Interface swaps in an antibody Fv against a DUF6916 protein

The target was a DUF6916 domain-containing protein from Gammaproteobacteria.

Target sequence: MYPMPSYALLSEAVGQSFHLWLSPEQVLPVELLGVEEGIAMTPRHHCYHAHFVLPPQCSLPQDVYRLGPPGEEGWALLLTPGQPVEDGRHVLQAVFHTDRPA

Starting Fv, numbered sequentially along each chain: VH: EVQLLESGGGLVQPGGSLRLSCAASGFTYDYTPMSWVRQAPGKGLEWVSSIRPSDGKTYYADSVKGRFTISRDNSKNTLYLQMNSLRAEDTAVYYCARISPGPSIYKLSKLVWGQGTTVTVSS VL: QAVLTQPASLSASPGASASLTCTLRSGIRYGDYFIYWYQQKPGSPPQYLLRYSSDSDKQQGSGVPSRFSGSKDASANAGILLISGLQSEDEADYYCMIRKDFIYVFGGGTKLTVL

The two are predicted to dock like this:
Amino acid sequence: MYPMPSYALLSEAVGQSFHLWLSPEQVLPVELLGVEEGIAMTPRHHCYHAHFVLPPQCSLPQDVYRLGPPGEEGWALLLTPGQPVEDGRHVLQAVFHTDRPA
Amino acid sequence: EVQLLESGGGLVQPGGSLRLSCAASGFTYDYTPMSWVRQAPGKGLEWVSSIRPSDGKTYYADSVKGRFTISRDNSKNTLYLQMNSLRAEDTAVYYCARISPGPSIYKLSKLVWGQGTTVTVSS
Amino acid sequence: QAVLTQPASLSASPGASASLTCTLRSGIRYGDYFIYWYQQKPGSPPQYLLRYSSDSDKQQGSGVPSRFSGSKDASANAGILLISGLQSEDEADYYCMIRKDFIYVFGGGTKLTVL
């Protein structure tokens, strides 16, 4: 029950906490700061990227991570470092590219 | 049970100040975006201010920038709105509002507010 | 120009349907947002009715009758609140709203009269 979320649905989750798995037993709480549109391959597609802030003093390299809402299986997402927020906490970015709803 | 209880409203002269409070219970306050929404008598709803849970970044409507300050005290589960340099057009019922985070983004995320507290700015 | 535009008033007969529109400003695409709908009766805070983005992404408020439904009109760049089987208690002010991150924008409201 875990299709990739639409832009509208993911945007509704801005400000909510997500779980990022460091291992099968270790979860890092991250917050969705915002969702921004990107350039899609075709007009029938929607490209958007989400920015997640890590807890203080956490830093993670670019990699594929499991990330999703608390209590859900989540998604395997390539997360890339982005610009830190003003208090210095690190940010990871995920890119979504899905069919645009009619 | 989720509860939002606004208080601190009253009658104040133009140029005066008030501080509104919103006591919150029944949810994980530290992870919840919080907002103020107002409604002037006989008028529609107007968003006033929001605060981001992770780092406390604040957002304001143009009509209140520089005069109002939103803040939160996580130890008391309380949201505040400090209102300075009040004007007659600030007269309204002020609602404390939250986004209700559910166990999943697929289940529930809605703006919910309390009963409001009334601010009257009049000489 | 207003971000969301609603007609100020609308009248309809008991048992009929009312279609309340919420038009988004040019440059804001109807398909990229949930459109929220609220009902407000005199002396009370607004009450959540529903939100709608698409038939697969929608939510009815708890206890809200199924005769209230949401949709979108692509040609008008608008959200629609449909109220079927109108009853006298449906007479109220109706507001639409959209959210972008931590900012909320309300429409001016529509006063629905049931005659």
């Amino acid at each position: 029950m875990y299709p990739m979320p639409s832009y509208a649905l993911l945007s509704e989750a801005v400000g909510q906490s997500f779980h990022l798995w460091l291992s099968p037993e270790q979860v890092l709480p991250v917050e969705l700061l915002g969702v921004e549109e990107g350039i899609a391959m075709t007009p029938r597609h929607h490209c958007y990227h989400a920015h997640f802030v890590l807890p203080p003093q956490c830093s993670l390299p670019q990699d594929v991570y499991r990330l999703g809402p608390p209590g859900e299986e989540g998604w395997a997402l390539l997360l890339t470092p982005g610009q830190p927020v003003e208090d210095g906490r690190h940010v990871l970015q995920a890119v979504f590219h899905t069919d645009r709803p009619a | 049970e989720v509860q939002l209880l606004e208080s601190g409203g009253g009658l104040v002269q133009p140029g005066g100040s008030l501080r509104l409070s919103c006591a919150a219970s029944g949810f994980t306050y530290d992870y919840t975006p919080m907002s103020w929404v107002r409604q002037a008598p006989g008028k529609g709803l107007e968003w006033v201010s929001s605060i981001r849970p992770s780092d406390g970044k604040t957002y304001y409507a143009d009509s209140v920038k520089g005069r109002f300050t939103i803040s939160r005290d996580n130890s008391k589960n309380t949201l505040y709105l400090q209102m300075n340099s009040l004007r007659a057009e600030d007269t309204a019922v002020y609602y404390c509002a939250r986004i209700s985070p559910g166990p999943s983004i697929y289940k529930l995320s809605k703006l919910v507010w309390g009963q409001g507290t009334t601010v009257t700015v009049s000489s | 120009q207003a971000v969301l535009t609603q007609p100020a008033s609308l009248s309809a007969s008991p048992g009929a349907s009312a279609s309340l529109t919420c038009t988004l400003r040019s440059g804001i695409r109807y398909g990229d947002y949930f459109i929220y709908w609220y009902q407000q009766k005199p002396g009370s805070p607004p009450q959540y009715l529903l939100r709608y983005s698409s038939d697969s992404d929608k939510q009815q408020g708890s206890g809200v009758p199924s005769r209230f439904s949401g949709s979108k009109d692509a040609s008008a760049n608008a959200g629609i609140l449909l109220i079927s089987g109108l009853q006298s208690e449906d007479e109220a002010d109706y507001y639409c709203m959209i959210r972008k991150d931590f900012i909320y924008v309300f429409g001016g409201g529509t006063k629905l009269t049931v005659l």

All structures were predicted, and effects on binding were computed from them rather than measured.

Mutant 1 combined heavy D55Q, heavy S109Y and light R99K. Heavy D55 had grazed target V85, D87 and R89, heavy S109 had hydrogen-bonded to target Q16, and light R99 to the backbone of target E12 and V14. Carrying these swaps, the Fv was predicted to bind far worse than the starting design. No reliable pose emerged. Lysine may have failed to bridge both backbone sites, or tyrosine may have been too bulky.

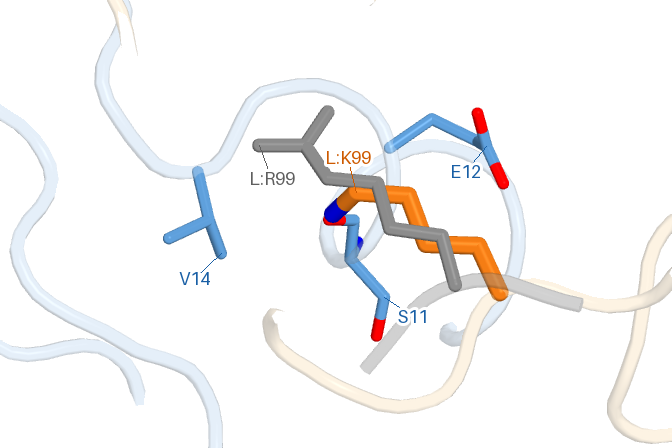
Light R99K near target S11, E12 and V14, with the old side chain gray, the new one orange and target residues blue. These views use one predicted model apiece and draw its polar contacts as dashes; only those that persist from model to model count as bonds in the text.

Mutant 2 comprised heavy I105V, light D101R and light F102I. Heavy I105 had nestled among target P5, L9, A13, F18, P69 and W75. Light F102 had rested on target V14 and G15, and light D101 had brushed target V14, G34 and V35. Once these swaps were introduced, the modelled interaction weakened sharply. The Fv could not be placed confidently, but the smaller valine and isoleucine plausibly left hydrophobic surfaces uncovered.

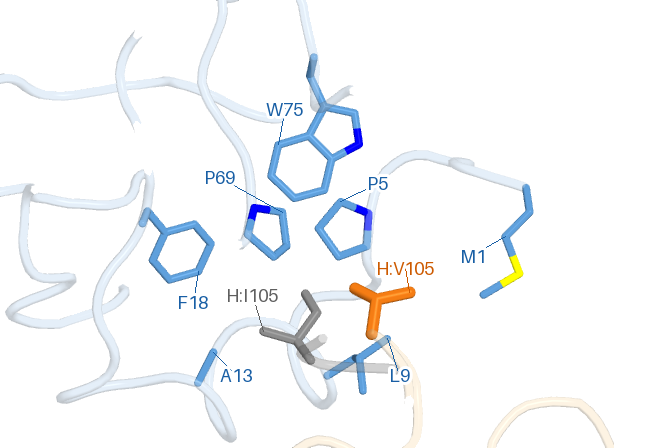
Heavy I105V, overlaid on the earlier pose, among target P5, L9, A13, F18, P69 and W75.

Mutant 3 contained heavy R52Y, light Y36W and light F102L. Heavy R52 had lain against target L33, light Y36 had hydrogen-bonded to target E12, and light F102 had covered target V14 and G15. Following these swaps, the target was expected to be bound less well. The new geometry was uncertain, though losing the hydroxyl directed at target E12 could have contributed.

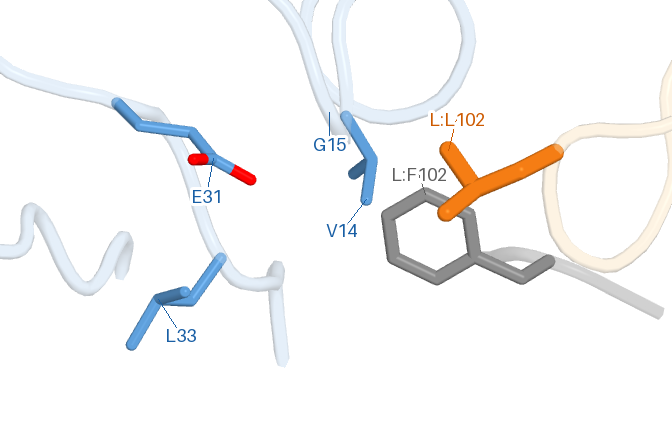
Light F102L near target V14, G15, E31 and L33.

Mutant 4 introduced heavy G56N, heavy P101R and light G31D. Neither glycine had touched the target consistently, while heavy P101 had rested on target Q16. Carrying these swaps, the Fv was predicted to bind better, and it became the working design. Light D31 formed a salt bridge with target R100 and touched target P101, and heavy I105 also reached target L10. Heavy R101 only skimmed target Q16 and P70, and heavy N56 found no steady partner. The added charge pair was a plausible cause, although it was not isolated.

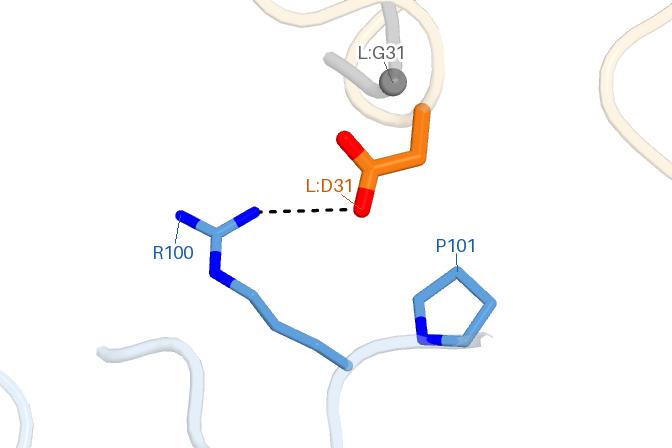
Light G31D beside target R100 and P101.

Mutant 5 combined light Y33E, K100P and D101G. Light Y33 had grazed target A8, light K100 had hydrogen-bonded to target Y7 and the V35 backbone, and light D101 had leaned on target V14. Once these swaps were made, the computed interaction became much weaker than the working design's. No dependable pose was found. Adjacent proline and glycine may have reshaped CDR-L3, besides removing the lysine's bonds.

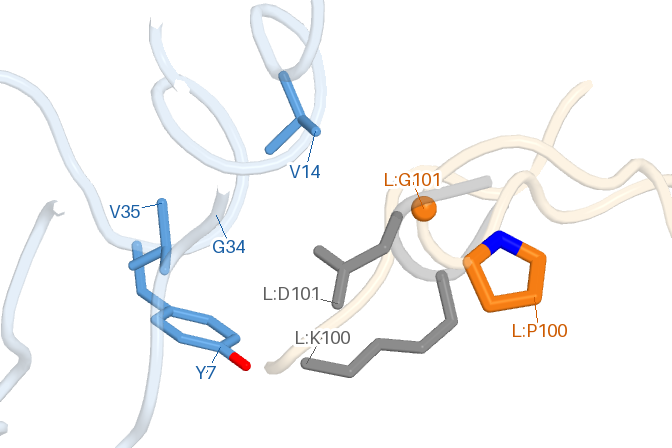
Light D101G and K100P near target Y7, V14, G34 and V35.

Mutant 6 paired light Y33E and D101G with light S53T, whose serine had also grazed target A8. Following these swaps, the target was predicted to be bound far less well, again without a trustworthy pose. Because light K100 was intact, the two swaps shared with mutant 5 were suspect, though neither was tested alone.

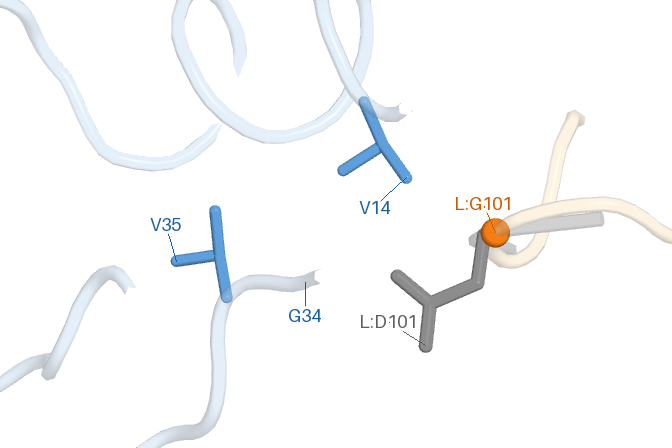
Light D101G near target V14, G34 and V35.

Mutant 7 had light K100P alone, replacing the lysine bonded to target Y7 and V35. Carrying this swap, the Fv was expected to bind worse than the working design. Proline made no lasting contact, and heavy S54 lost part of its hold on target E31. Proline cannot donate hydrogen bonds, which probably explained some of the cost.

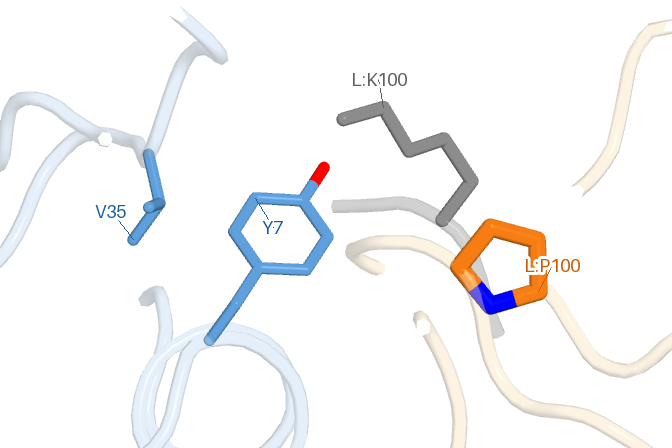
Light K100P beside target Y7 and V35.

Mutant 8 comprised light Y30L, F34H and D101L. Light Y30 had hydrogen-bonded to the backbone of target A102, light F34 had covered target A8, L9 and E12, and light D101 had touched target V14. Once these swaps were introduced, the predicted interaction weakened greatly. New contacts could not be assigned, but the more polar histidine may have suited the helix's alanine and leucine poorly.

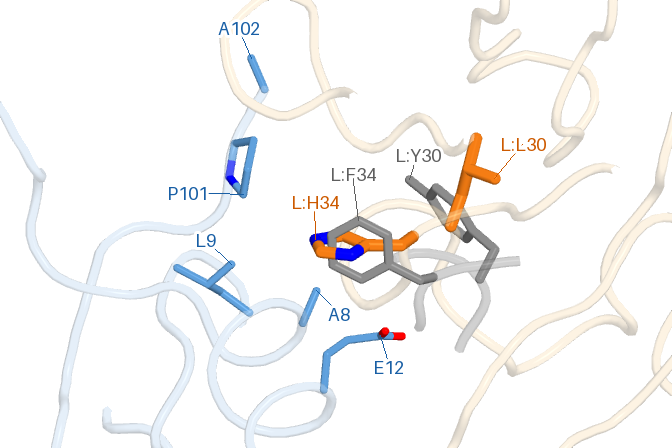
Light F34H and Y30L with target A8, L9, E12, P101 and A102.

Mutant 9 had only heavy S104N, at a CDR-H3 serine that had hydrogen-bonded to target E72. Following this swap, the target was predicted to be bound about as well as before, and the serine stayed. Asparagine kept the same bond and packing, suggesting that either small polar side chain served.

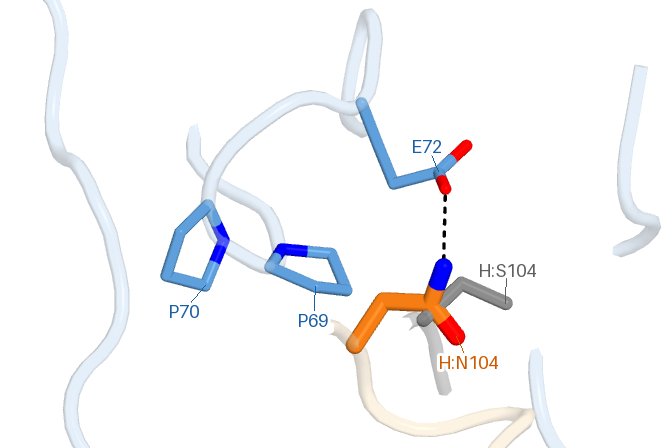
Heavy S104N near target P69, P70 and E72.

Mutant 10 combined heavy R101V, light D32M and light F34K. Heavy R101 had skimmed target Q16 and P70, and light F34 had covered target A8, L9 and E12. Light D32 had touched target Y7 and paired with target R100, close to the like-charged target E37. Carrying these swaps, the Fv was computed to bind far worse and had no reliable pose. As in mutant 8, a polar replacement for light F34 was a possible cause.

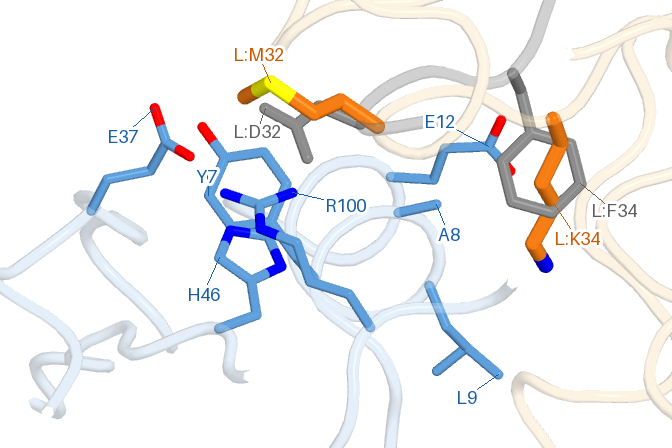
Light D32M and F34K with target Y7, A8, L9, E12, E37 and R100.

Mutant 11 contained heavy S54T, heavy R101Y and light D31G. Heavy S54 had hydrogen-bonded to target E31 and R89, heavy R101 had made only glancing contact, and light D31 had paired with target R100. Once these swaps were made, the modelled interaction weakened. Heavy T54 still bonded to both partners, and heavy Y101 gained a bond to the target V14 backbone, but light G31 could form no salt bridge. That loss may have outweighed the gain, consistent with mutant 4.

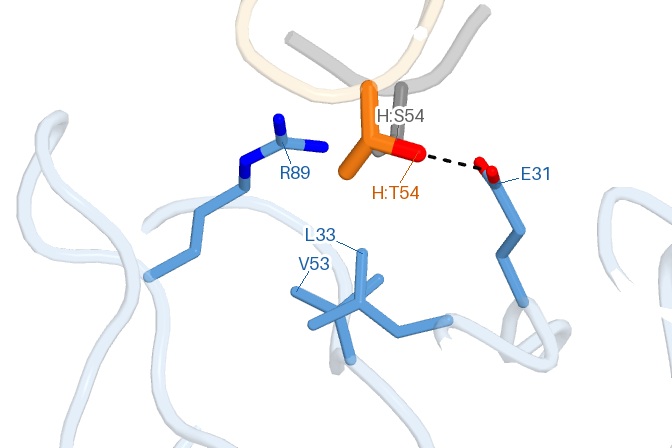
Heavy S54T near target E31, L33, V53 and R89.

Mutant 12 had light D32L alone, replacing the aspartate among target Y7, E37 and R100. Following this swap, the target was expected to be bound better, and the mutant became the working design. Leucine gave up the salt bridge but packed against target Y7 and E37. Relief of repulsion from target E37 probably helped, while light D31 still paired with target R100.

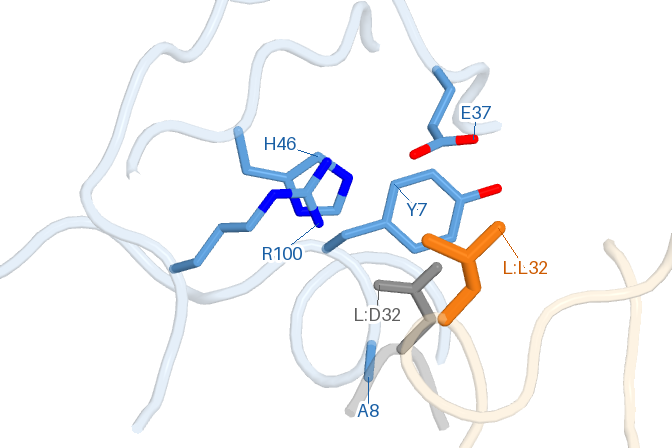
Light D32L among target Y7, A8, E37, H46 and R100.

Mutant 13 combined heavy S104N, light L32D and light D101N. Heavy S104 had by then only brushed target E72, light L32 had touched target Y7 and E37, and light D101 had leaned on target V14. Carrying these swaps, the Fv was predicted to bind better, and all three were kept. Heavy N104 hydrogen-bonded to target E72, and light D32 regained its earlier contacts. Light N101 rested on target G34 and hydrogen-bonded to target E36 and the V35 backbone. Only light D101N distinguished this sequence from mutant 9, suggesting that a neutral hydrogen-bond donor suited this acidic strand better than a carboxylate.

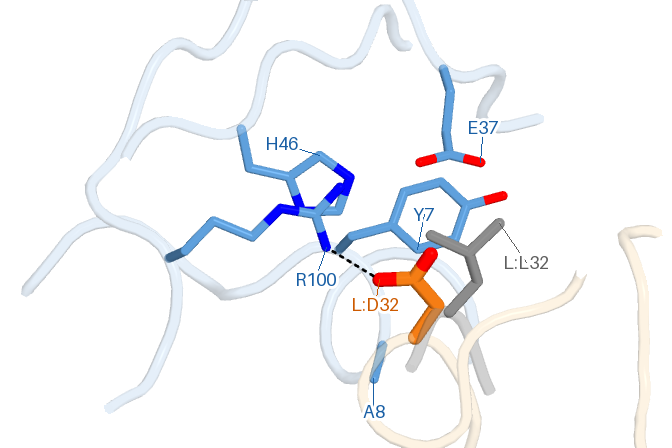
Light L32D among target Y7, A8, E37, H46 and R100.

Mutant 14 had heavy T32D, at a CDR-H1 position with no consistent target contact. Once this swap was introduced, the computed interaction weakened. Aspartate likewise found no partner, while heavy L108 lost contact with target E12 and heavy Y106 reached target W75. These contacts did not clearly explain the result.

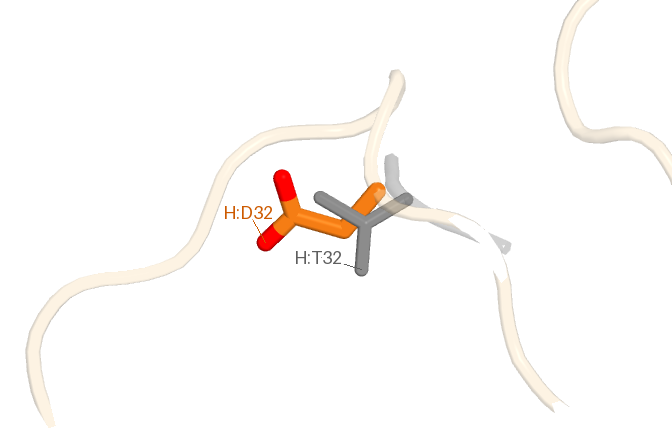
Heavy T32D, with no target residue near enough to be drawn.

Mutant 15 comprised heavy S54N, heavy D55M and light K100N. Heavy S54 had bonded to target E31 and R89, and heavy D55 had grazed the target loop around D87. Light K100 had bonded to target Y7 and V35 and formed a salt bridge with target E36. Following these swaps, the target was predicted to be bound far less well. Heavy N54 kept only a bond to target E31, and heavy M55 touched target L33 and V85. Light N100 made no steady contact, and light N101 lost target G34 and V35. Removing the long, charged lysine probably contributed, as in mutant 7.

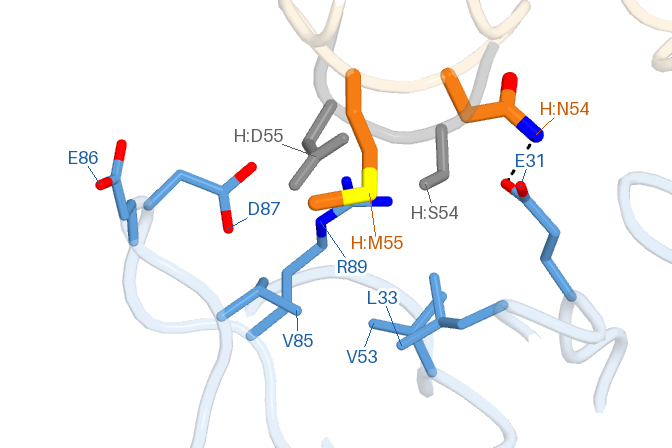
Heavy S54N and D55M near target E31, L33, V85, D87 and R89.

The best design was mutant 13, which differed from the start by heavy G56N, P101R and S104N and light G31D and D101N. It was predicted to bind far better than the starting Fv, with moderate confidence in the modelled interface.

Final sequence: VH: EVQLLESGGGLVQPGGSLRLSCAASGFTYDYTPMSWVRQAPGKGLEWVSSIRPSDNKTYYADSVKGRFTISRDNSKNTLYLQMNSLRAEDTAVYYCARISRGPNIYKLSKLVWGQGTTVTVSS VL: QAVLTQPASLSASPGASASLTCTLRSGIRYDDYFIYWYQQKPGSPPQYLLRYSSDSDKQQGSGVPSRFSGSKDASANAGILLISGLQSEDEADYYCMIRKNFIYVFGGGTKLTVL

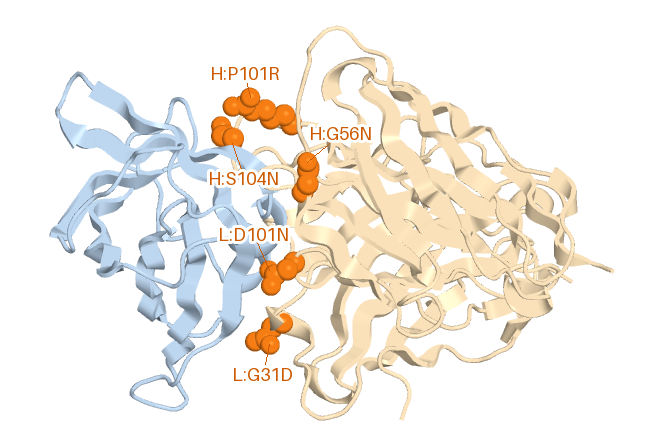
The final complex, with the target pale blue, the Fv pale orange and side chains that differ from the start as orange spheres.

Overall, the predictions favored bulky hydrophobic residues at heavy 105, light 34 and light 102, covering the target helix around L9 and the nearby V14 and G15. They also favored retaining light Y36 and R99 at target E12, and heavy S54 at target E31, although all these positions were changed only in combination. Support was more direct for lysine at light 100 and asparagine at light 101, facing target V35 and E36. An aspartate at light 31 appeared to suit target R100, leucine outperformed aspartate at light 32 when tested alone, and heavy 104 accepted serine or asparagine. The predictions disfavored proline at light 100, aspartate at heavy 32, and combinations that shrank heavy I105, made light F34 polar, or joined light Y33E with D101G.